# A minibinder on the strand edge of a Mu transposase domain-containing protein

The starting design was a 72-residue minibinder set against a Mu transposase domain-containing protein from Bacillaceae. All structures and binding outcomes here come from computation, and none was measured.

Target sequence: MNKTSLITVETNQYSVPCSYVGQAVWAKIFVDRVIVVAQNQVIAEHPRSYERNQMITHLDHYLEAFIKKPRAIRDAHAFQSSDIPDVFRRFHRKMREQEGAAGDRKFIRLLLFIGKSVWKH

Starting binder: GPDEYFVYRGYAYRRDADGRVTRLPIPIDPLPDDLFSPDDRVSPALAWDPDDPDARLPFPTVTAREARRLLQ

This is the structural model for those sequences.
């Protein structure tokens, strides 16, 4: 599930929470950031990229989608590019090695439980 | 060139190279006045499902004023 829950602004893509998949939204474009609005509320905020063909993601946008297909987190751009402490990456690898997809699901539930404070930046 | 995307009366449309216009199945919400000033740079976008490869195409960026005019 590498290319879901993305909107396109110019050549770059920006994530939104996975509950908005299949919906039309508005991007408000500033010099330094992209704000995404749906249903009269801000649903995402990202730094604006001036590089080409980049994917800018927040991991918390995808956690509920990963529950449905836990193995997808392994190669997901949102996970690989996340500023998550290395100890959590080691813990994920150990759980995956011990329990496979059930280990992935357990790890995703851990991230949901501890909330945005771990990977928020 | 590439397919052209535009908004009109609450929906997004795609015009292909043959001139055929298709209405996308997803309505476009009006821009709320309390979140958008007329000169804000805005773009409609589709929050993409991986099973539809065409939804990744960018819409043009316009002012909120122009977007409101087009959606009337």
């Amino acid at each position: 599930m590498n290319k879901t829950s993305l909107i396109t602004v110019e050549t770059n893509q920006y994530s939104v929470p996975c509950s908005y998949v299949g919906q039309a939204v508005w991007a408000k474009i500033f010099v330094d950031r992209v704000i995404v609005v749906a249903q009269n509320q801000v649903i995402a905020e990202h730094p604006r990229s001036y590089e080409r063909n980049q994917m800018i993601t927040h991991l918390d946008h995808y956690l509920e989608a990963f529950i449905k297909k836990p193995r997808a987190i392994r190669d997901a751009h949102a996970f690989q590019s996340s500023d998550i402490p290395d100890v959590f990456r080691r813990f994920h690898r150990k759980m995956r090695e011990q329990e496979g997809a059930a280990g992935d699901r357990k790890f995703i539930r851990l991230l949901l439980f501890i909330g945005k404070s771990v990977w928020k930046h | 060139g590439p397919d052209e995307y535009f908004v009109y009366r609450g929906y997004a449309y795609r015009r292909d190279a043959d001139g055929r216009v298709t209405r996308l199945p997803i309505p476009i919400d009006p821009l709320p006045d309390d979140l958008f000033s007329p000169d804000d740079r805005v773009s409609p976008a589709l929050a993409w499902d991986p099973d539809d490869p065409d939804a990744r195409l960018p819409f043009p960026t316009v002012t909120a004023r122009e977007a409101r005019r087009l959606l009337q």

The binder laid its fourth strand alongside the target's strand from Gly22 to Ile29, pairing backbone to backbone through binder residues 41, 43, 45 and 47. Next to these, binder Trp48 hydrogen-bonded to target residues 4 to 6. The loop leading into the binder's strand draped over the target's Trp26, Lys28, Val37, Asn40 and Gln41, and its Asp40 formed a salt bridge with Lys28.

Each candidate carried one or more mutations in the binder and was compared with the baseline, the best design up to that point.

## The end of the strand and the loop beyond

A47V was predicted to bind more tightly and became the baseline. Alanine had contributed only backbone hydrogen bonds, to the target's Gly22 and Gln23. Valine kept them and nestled among the target's Ser5, Val16, Tyr20, Val21 and Val25. Its branched side chain suits a strand, and it probably filled a largely hydrophobic hollow that a methyl group could not.

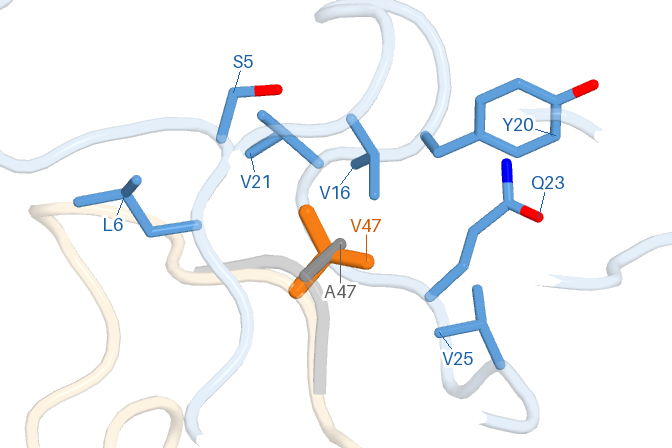
A47V among target Ser5, Leu6, Val16, Tyr20, Val21, Gln23 and Val25, with the old side chain gray, the new one orange and the target's residues blue. Each close-up shows one of several predicted models, with close polar atoms joined by dashes; the text goes by what most predictions agree on, which may be fewer bonds.

D54L was predicted to be neutral and was not kept. Position 54 lay in a loop beyond the strand, where neither aspartate nor leucine made lasting contact with the target.

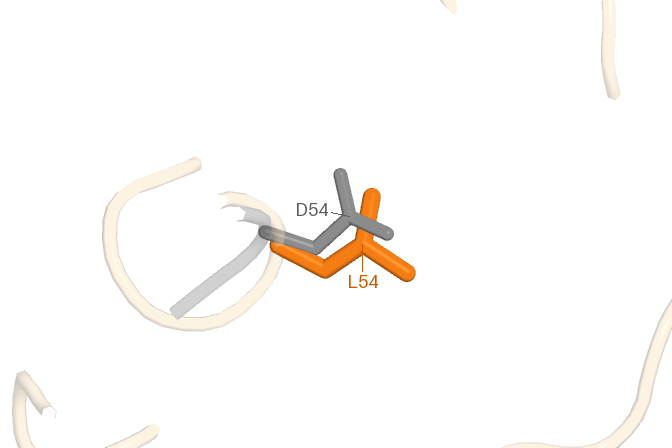
D54L, with no target residue near enough to draw.

V47I was predicted to bind more weakly. Isoleucine touched the same target residues as valine and also reached Ile7, but the backbone hydrogen bond to Gly22 disappeared. The extra carbon may have overfilled the hollow and eased the strands apart. Valine stayed.

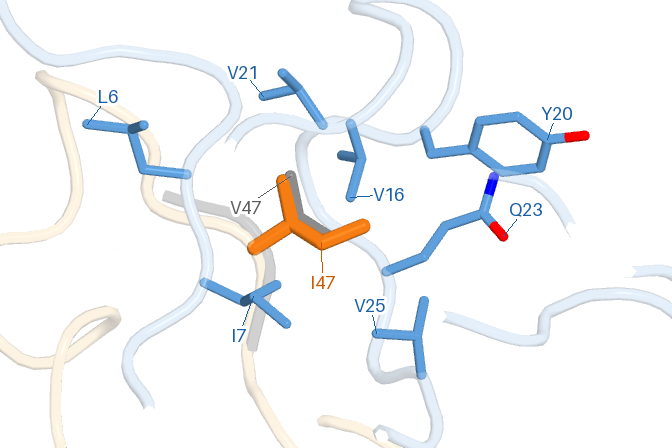
V47I beside target Leu6, Ile7, Val16, Tyr20, Val21, Gln23 and Val25.

## Around the target's Trp26, Lys28 and Ile29

For L31E, the predicted effect was deleterious. The loop leucine had rested against the target's Trp26, whereas glutamate found no stable partner. A charged side chain is a poor cover for an indole ring, and a new contact between binder Leu35 and target Val37 evidently did not compensate.

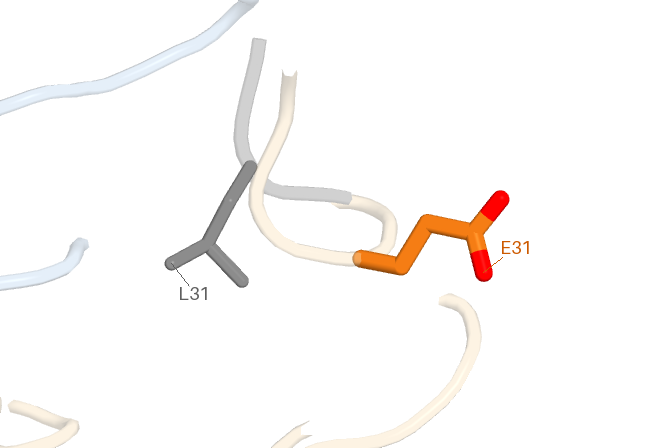
L31E, with the old binder superimposed on the new pose and no target residue within drawing range.

S43T left predicted binding about where it was. Threonine preserved this strand position's backbone pairing with target Ala27 and added a contact with target Ile29. That was apparently worth little, and the baseline retained serine.

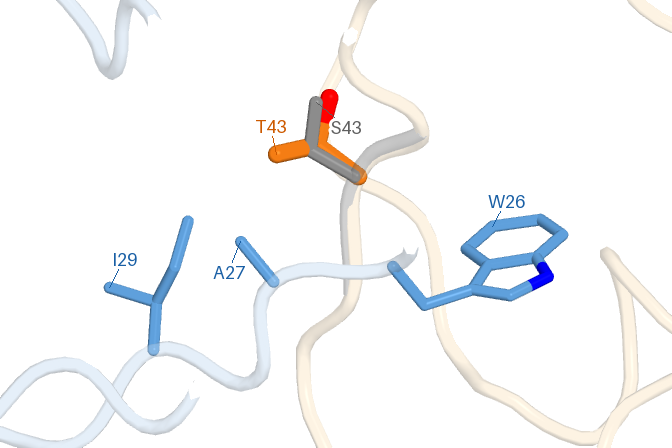
S43T next to target Trp26, Ala27 and Ile29.

D29S was also predicted to be neutral and was set aside. This loop residue hydrogen-bonded to the target's Trp26 through its backbone, which serine did just as aspartate had. The negative charge seemed dispensable.

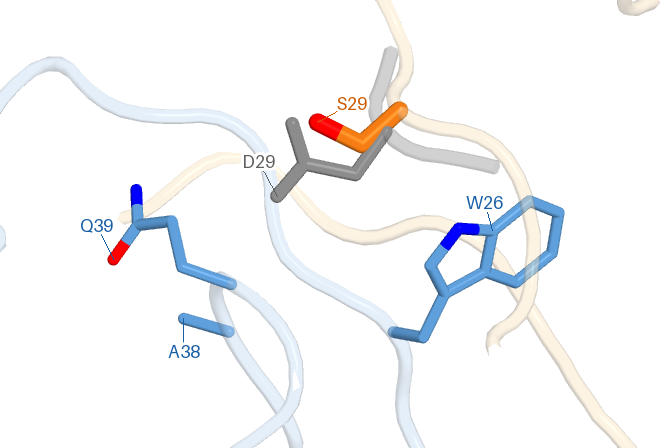
D29S near target Trp26, Ala38 and Gln39.

The candidate combining Y8F, R41Q, S43T and P58K was predicted to bind more tightly, and all four mutations entered the baseline. Position 8, on the binder's first strand, had no persistent target contact before or after. Gln41 and Thr43 of the binder maintained the backbone pairing with target Ile29 and Ala27. In the later loop, Pro58 had touched target Thr8, while Lys58 had no settled contact in this model, and binder Thr61 lost its hold on target Ile29.

These contacts did not explain the gain, and no single mutation could be credited. Only S43T had been tried alone, with no clear predicted effect.

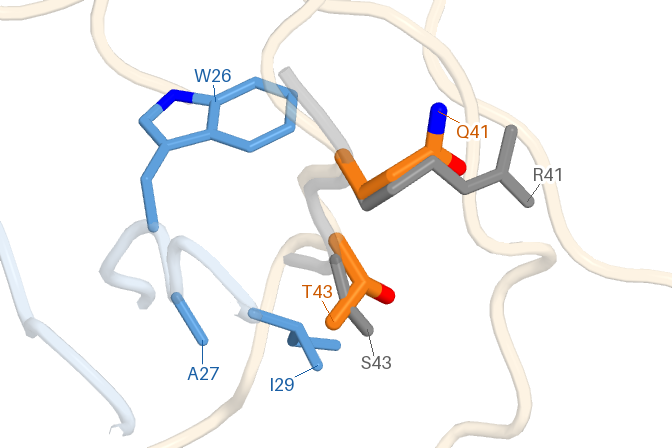
S43T and R41Q alongside target Trp26, Ala27 and Ile29.

L35D was predicted to bind much more weakly. Aspartate kept the loop's backbone hydrogen bond to target Lys28 but gave up the leucine's contacts with target Asn40 and Gln41. Its neighbours loosened too: binder Phe36 came away from Trp26, and binder Asp40 and Val42 no longer packed against Lys28. Leucine probably helped seat the whole loop, a job that a short, charged side chain could not do even with a lysine nearby.

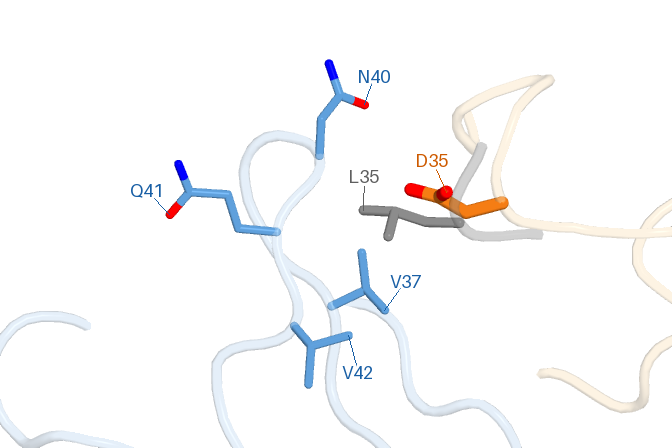
L35D with target Val37, Asn40, Gln41 and Val42.

With L31P, the prediction was essentially unchanged, so leucine remained. Proline still lay against the target's Trp26. Elsewhere, binder Ile28 picked up target Ala24 and binder Val47 picked up target Ile7, while binder Val42 slipped off Lys28. Set beside the glutamate result, this suggested that position 31 needed a nonpolar surface against the indole, with some freedom in its shape.

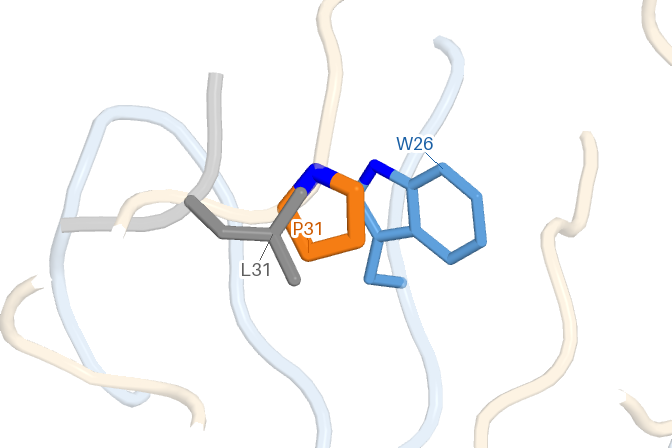
L31P against target Trp26.

## The middle of the strand and the flanking loops

A45G was predicted to be neutral and was not adopted. Glycine continued to pair with the backbone of target Val25 but lost the methyl contact with target Ile7, while binder Thr43 gained a contact with target Ile29. The methyl group apparently mattered little, or its loss was offset.

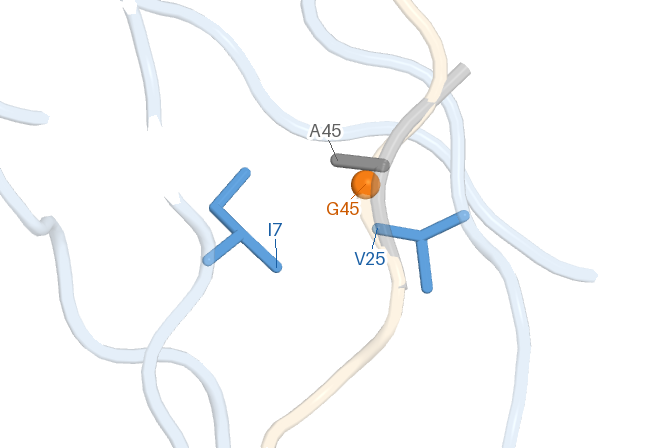
A45G beside target Ile7 and Val25.

D54L, tried on the baseline that now held the four combined mutations, was predicted to be beneficial and was carried forward. Once again neither residue kept up any contact with the target, so the contacts offered no explanation. Removing a charge may have changed how the loop or the binder as a whole settled. Since the same mutation had been predicted neutral earlier, its benefit may depend on the surrounding sequence.

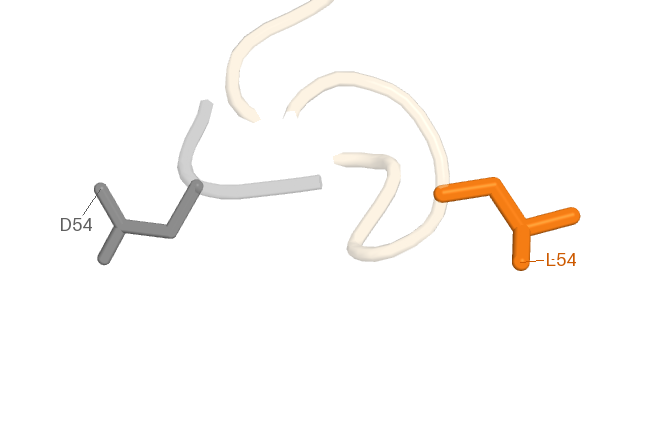
D54L, with the old binder overlaid on the new pose and no target residue close enough to show.

A45L was predicted to weaken binding. Leucine retained the contact with target Ile7 and the backbone pairing with Val25, and extended to Ala27, but binder Trp48 lost its backbone hydrogen bond to target Thr4. The longer side chain may have been awkward to fit so close to the paired strands.

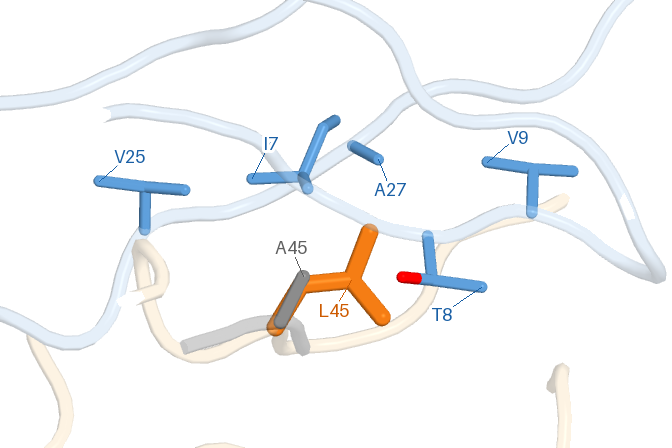
A45L among target Ile7, Thr8, Val9, Val25 and Ala27.

A45V made no appreciable difference to predicted binding, and alanine stayed. Valine touched the target's Ile7, Val25 and Ala27 with the backbone pairing at Val25 intact. The bond from binder Trp48 to target Thr4 was lost here too, so that loss alone could not account for the leucine result. Valine's more compact shape was a likelier distinction.

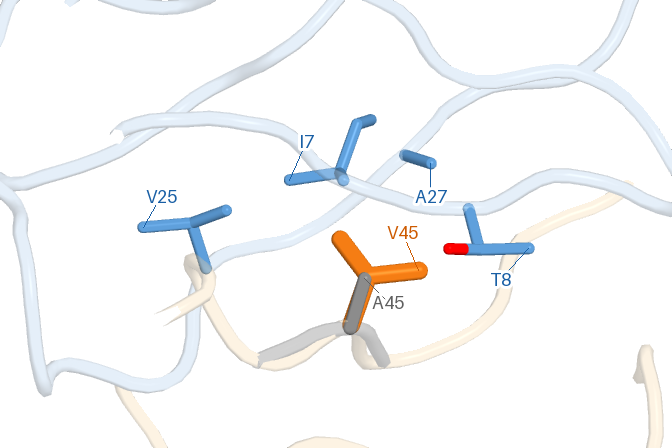
A45V among target Ile7, Thr8, Val25 and Ala27.

The predicted effect of F36I was strongly deleterious. In the loop before the strand, phenylalanine had spanned the target's Trp26, Lys28 and Val37, whereas isoleucine reached only Lys28. Binder Pro32 gained a contact with Val37, without rescuing the design. Hydrophobicity alone was evidently insufficient, and the length and flat face of the ring probably let it bridge these side chains.

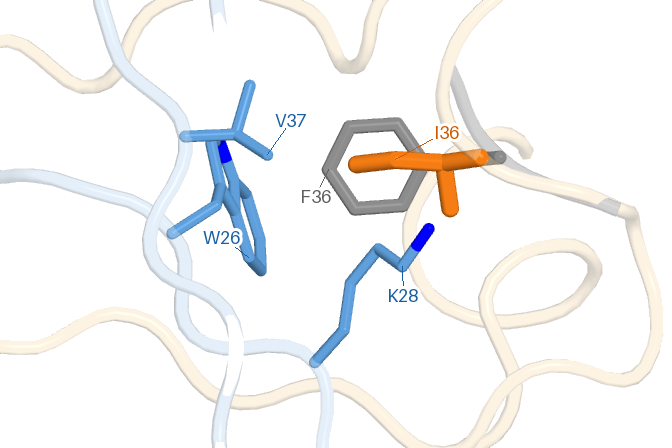
F36I facing target Trp26, Lys28 and Val37.

A45W was predicted to bind more weakly. Tryptophan kept alanine's interactions with target Ile7 and Val25, leaned on Thr8 and hydrogen-bonded to that residue's backbone. Binder Leu46 also gained target Gly22, and binder Pro50 gained target Lys3 and Thr4. As with leucine, accommodating the bulk may have cost more than the added contacts returned.

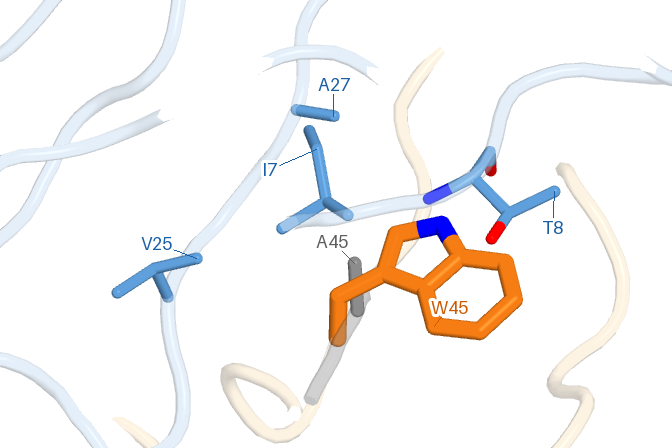
A45W with target Ile7, Thr8, Val25 and Ala27.

## The loop facing the target's Gln39 and Asn40

D33P was predicted to be neutral and was not retained. Neither aspartate nor proline engaged the target consistently from this loop position, and any stiffening by proline brought no evident advantage.

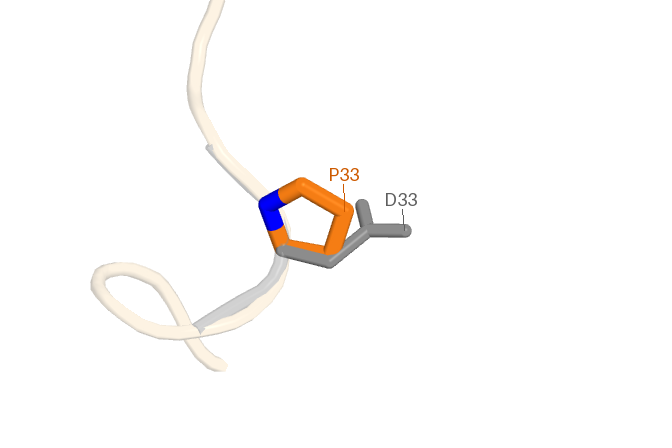
D33P, with no target residue close enough to appear.

P32T lowered the predicted binding strength. Proline had sat against the target's Asn40, and threonine kept that contact while adding a hydrogen bond to it. Such a bond may gain little where water competes for it, and losing the proline ring may have relaxed the loop between binder Leu31 and Leu35.

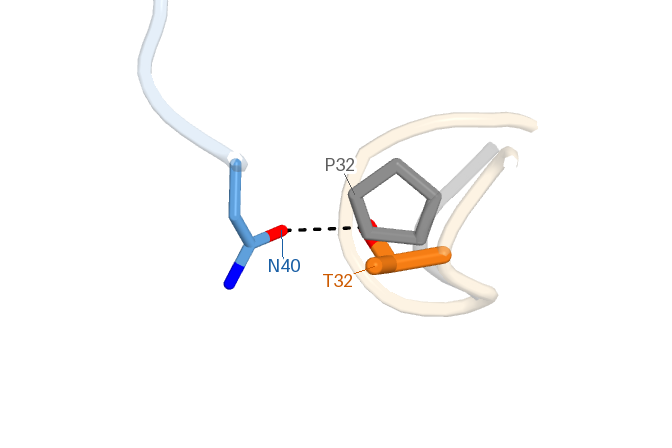
P32T next to target Asn40.

D29W was predicted to be deleterious. The backbone hydrogen bond to target Trp26 survived, and the new indole touched target Gln39, so no lost contact explained the result. Given that serine had been tolerated, a large hydrophobic ring may simply have suited this polar edge less well than a small polar side chain.

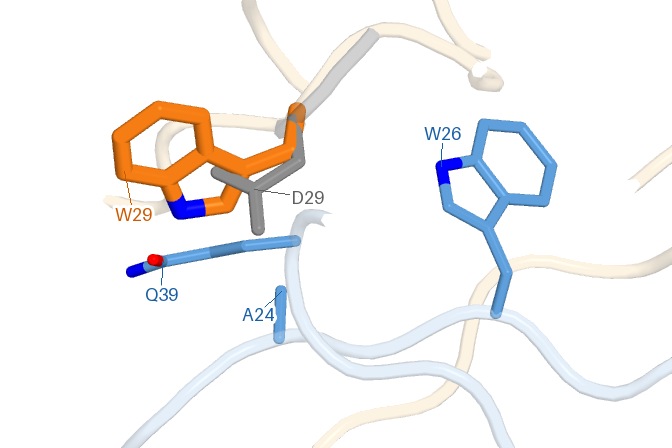
D29W near target Ala24, Trp26 and Gln39.

## What the target wants from a binder

The best design overall carried Y8F, R41Q, S43T, A47V, D54L and P58K. It was predicted to bind far more tightly than the start, and its interface was modelled with confidence.

Final binder: GPDEYFVFRGYAYRRDADGRVTRLPIPIDPLPDDLFSPDDQVTPALVWDPDDPLARLKFPTVTAREARRLLQ

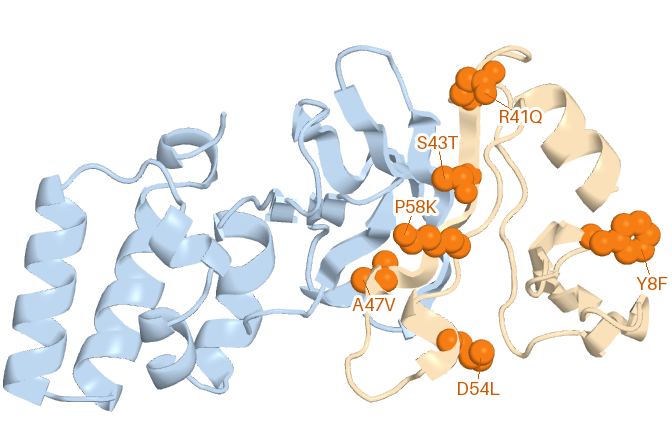
The whole final complex, with the target pale blue, the binder pale orange and the side chains that differ from the start as orange spheres.

In this model, binder Val7 and Leu71 joined Ile28, Leu31, Phe36, Val42, Pro44 and Ala67 around the target's Trp26. Binder Lys58 hydrogen-bonded to the backbone of target Glu10, and the salt bridge from binder Asp40 to target Lys28 remained.

The predictions favor a binder that pairs a strand with target residues 22 to 29 and fits its side chains closely to the surface alongside. Binder position 47 does best with valine in the hollow by the target's Val16, Tyr20, Val21 and Val25, where alanine seems too small and isoleucine too large. Position 45 should stay compact: glycine, alanine and valine were comparable, while leucine and tryptophan were disfavored.

In the binder's loop, the predictions most strongly favor keeping Leu35 against target Asn40 and Gln41, and the aromatic Phe36 across target Trp26, Lys28 and Val37. They also favor a nonpolar residue at binder position 31, proline at 32 and a small polar residue at 29. They argue against acidic residues at 31 or 35, and against adding bulk merely to touch more of the target, since several candidates gained contacts and were still predicted to bind more weakly.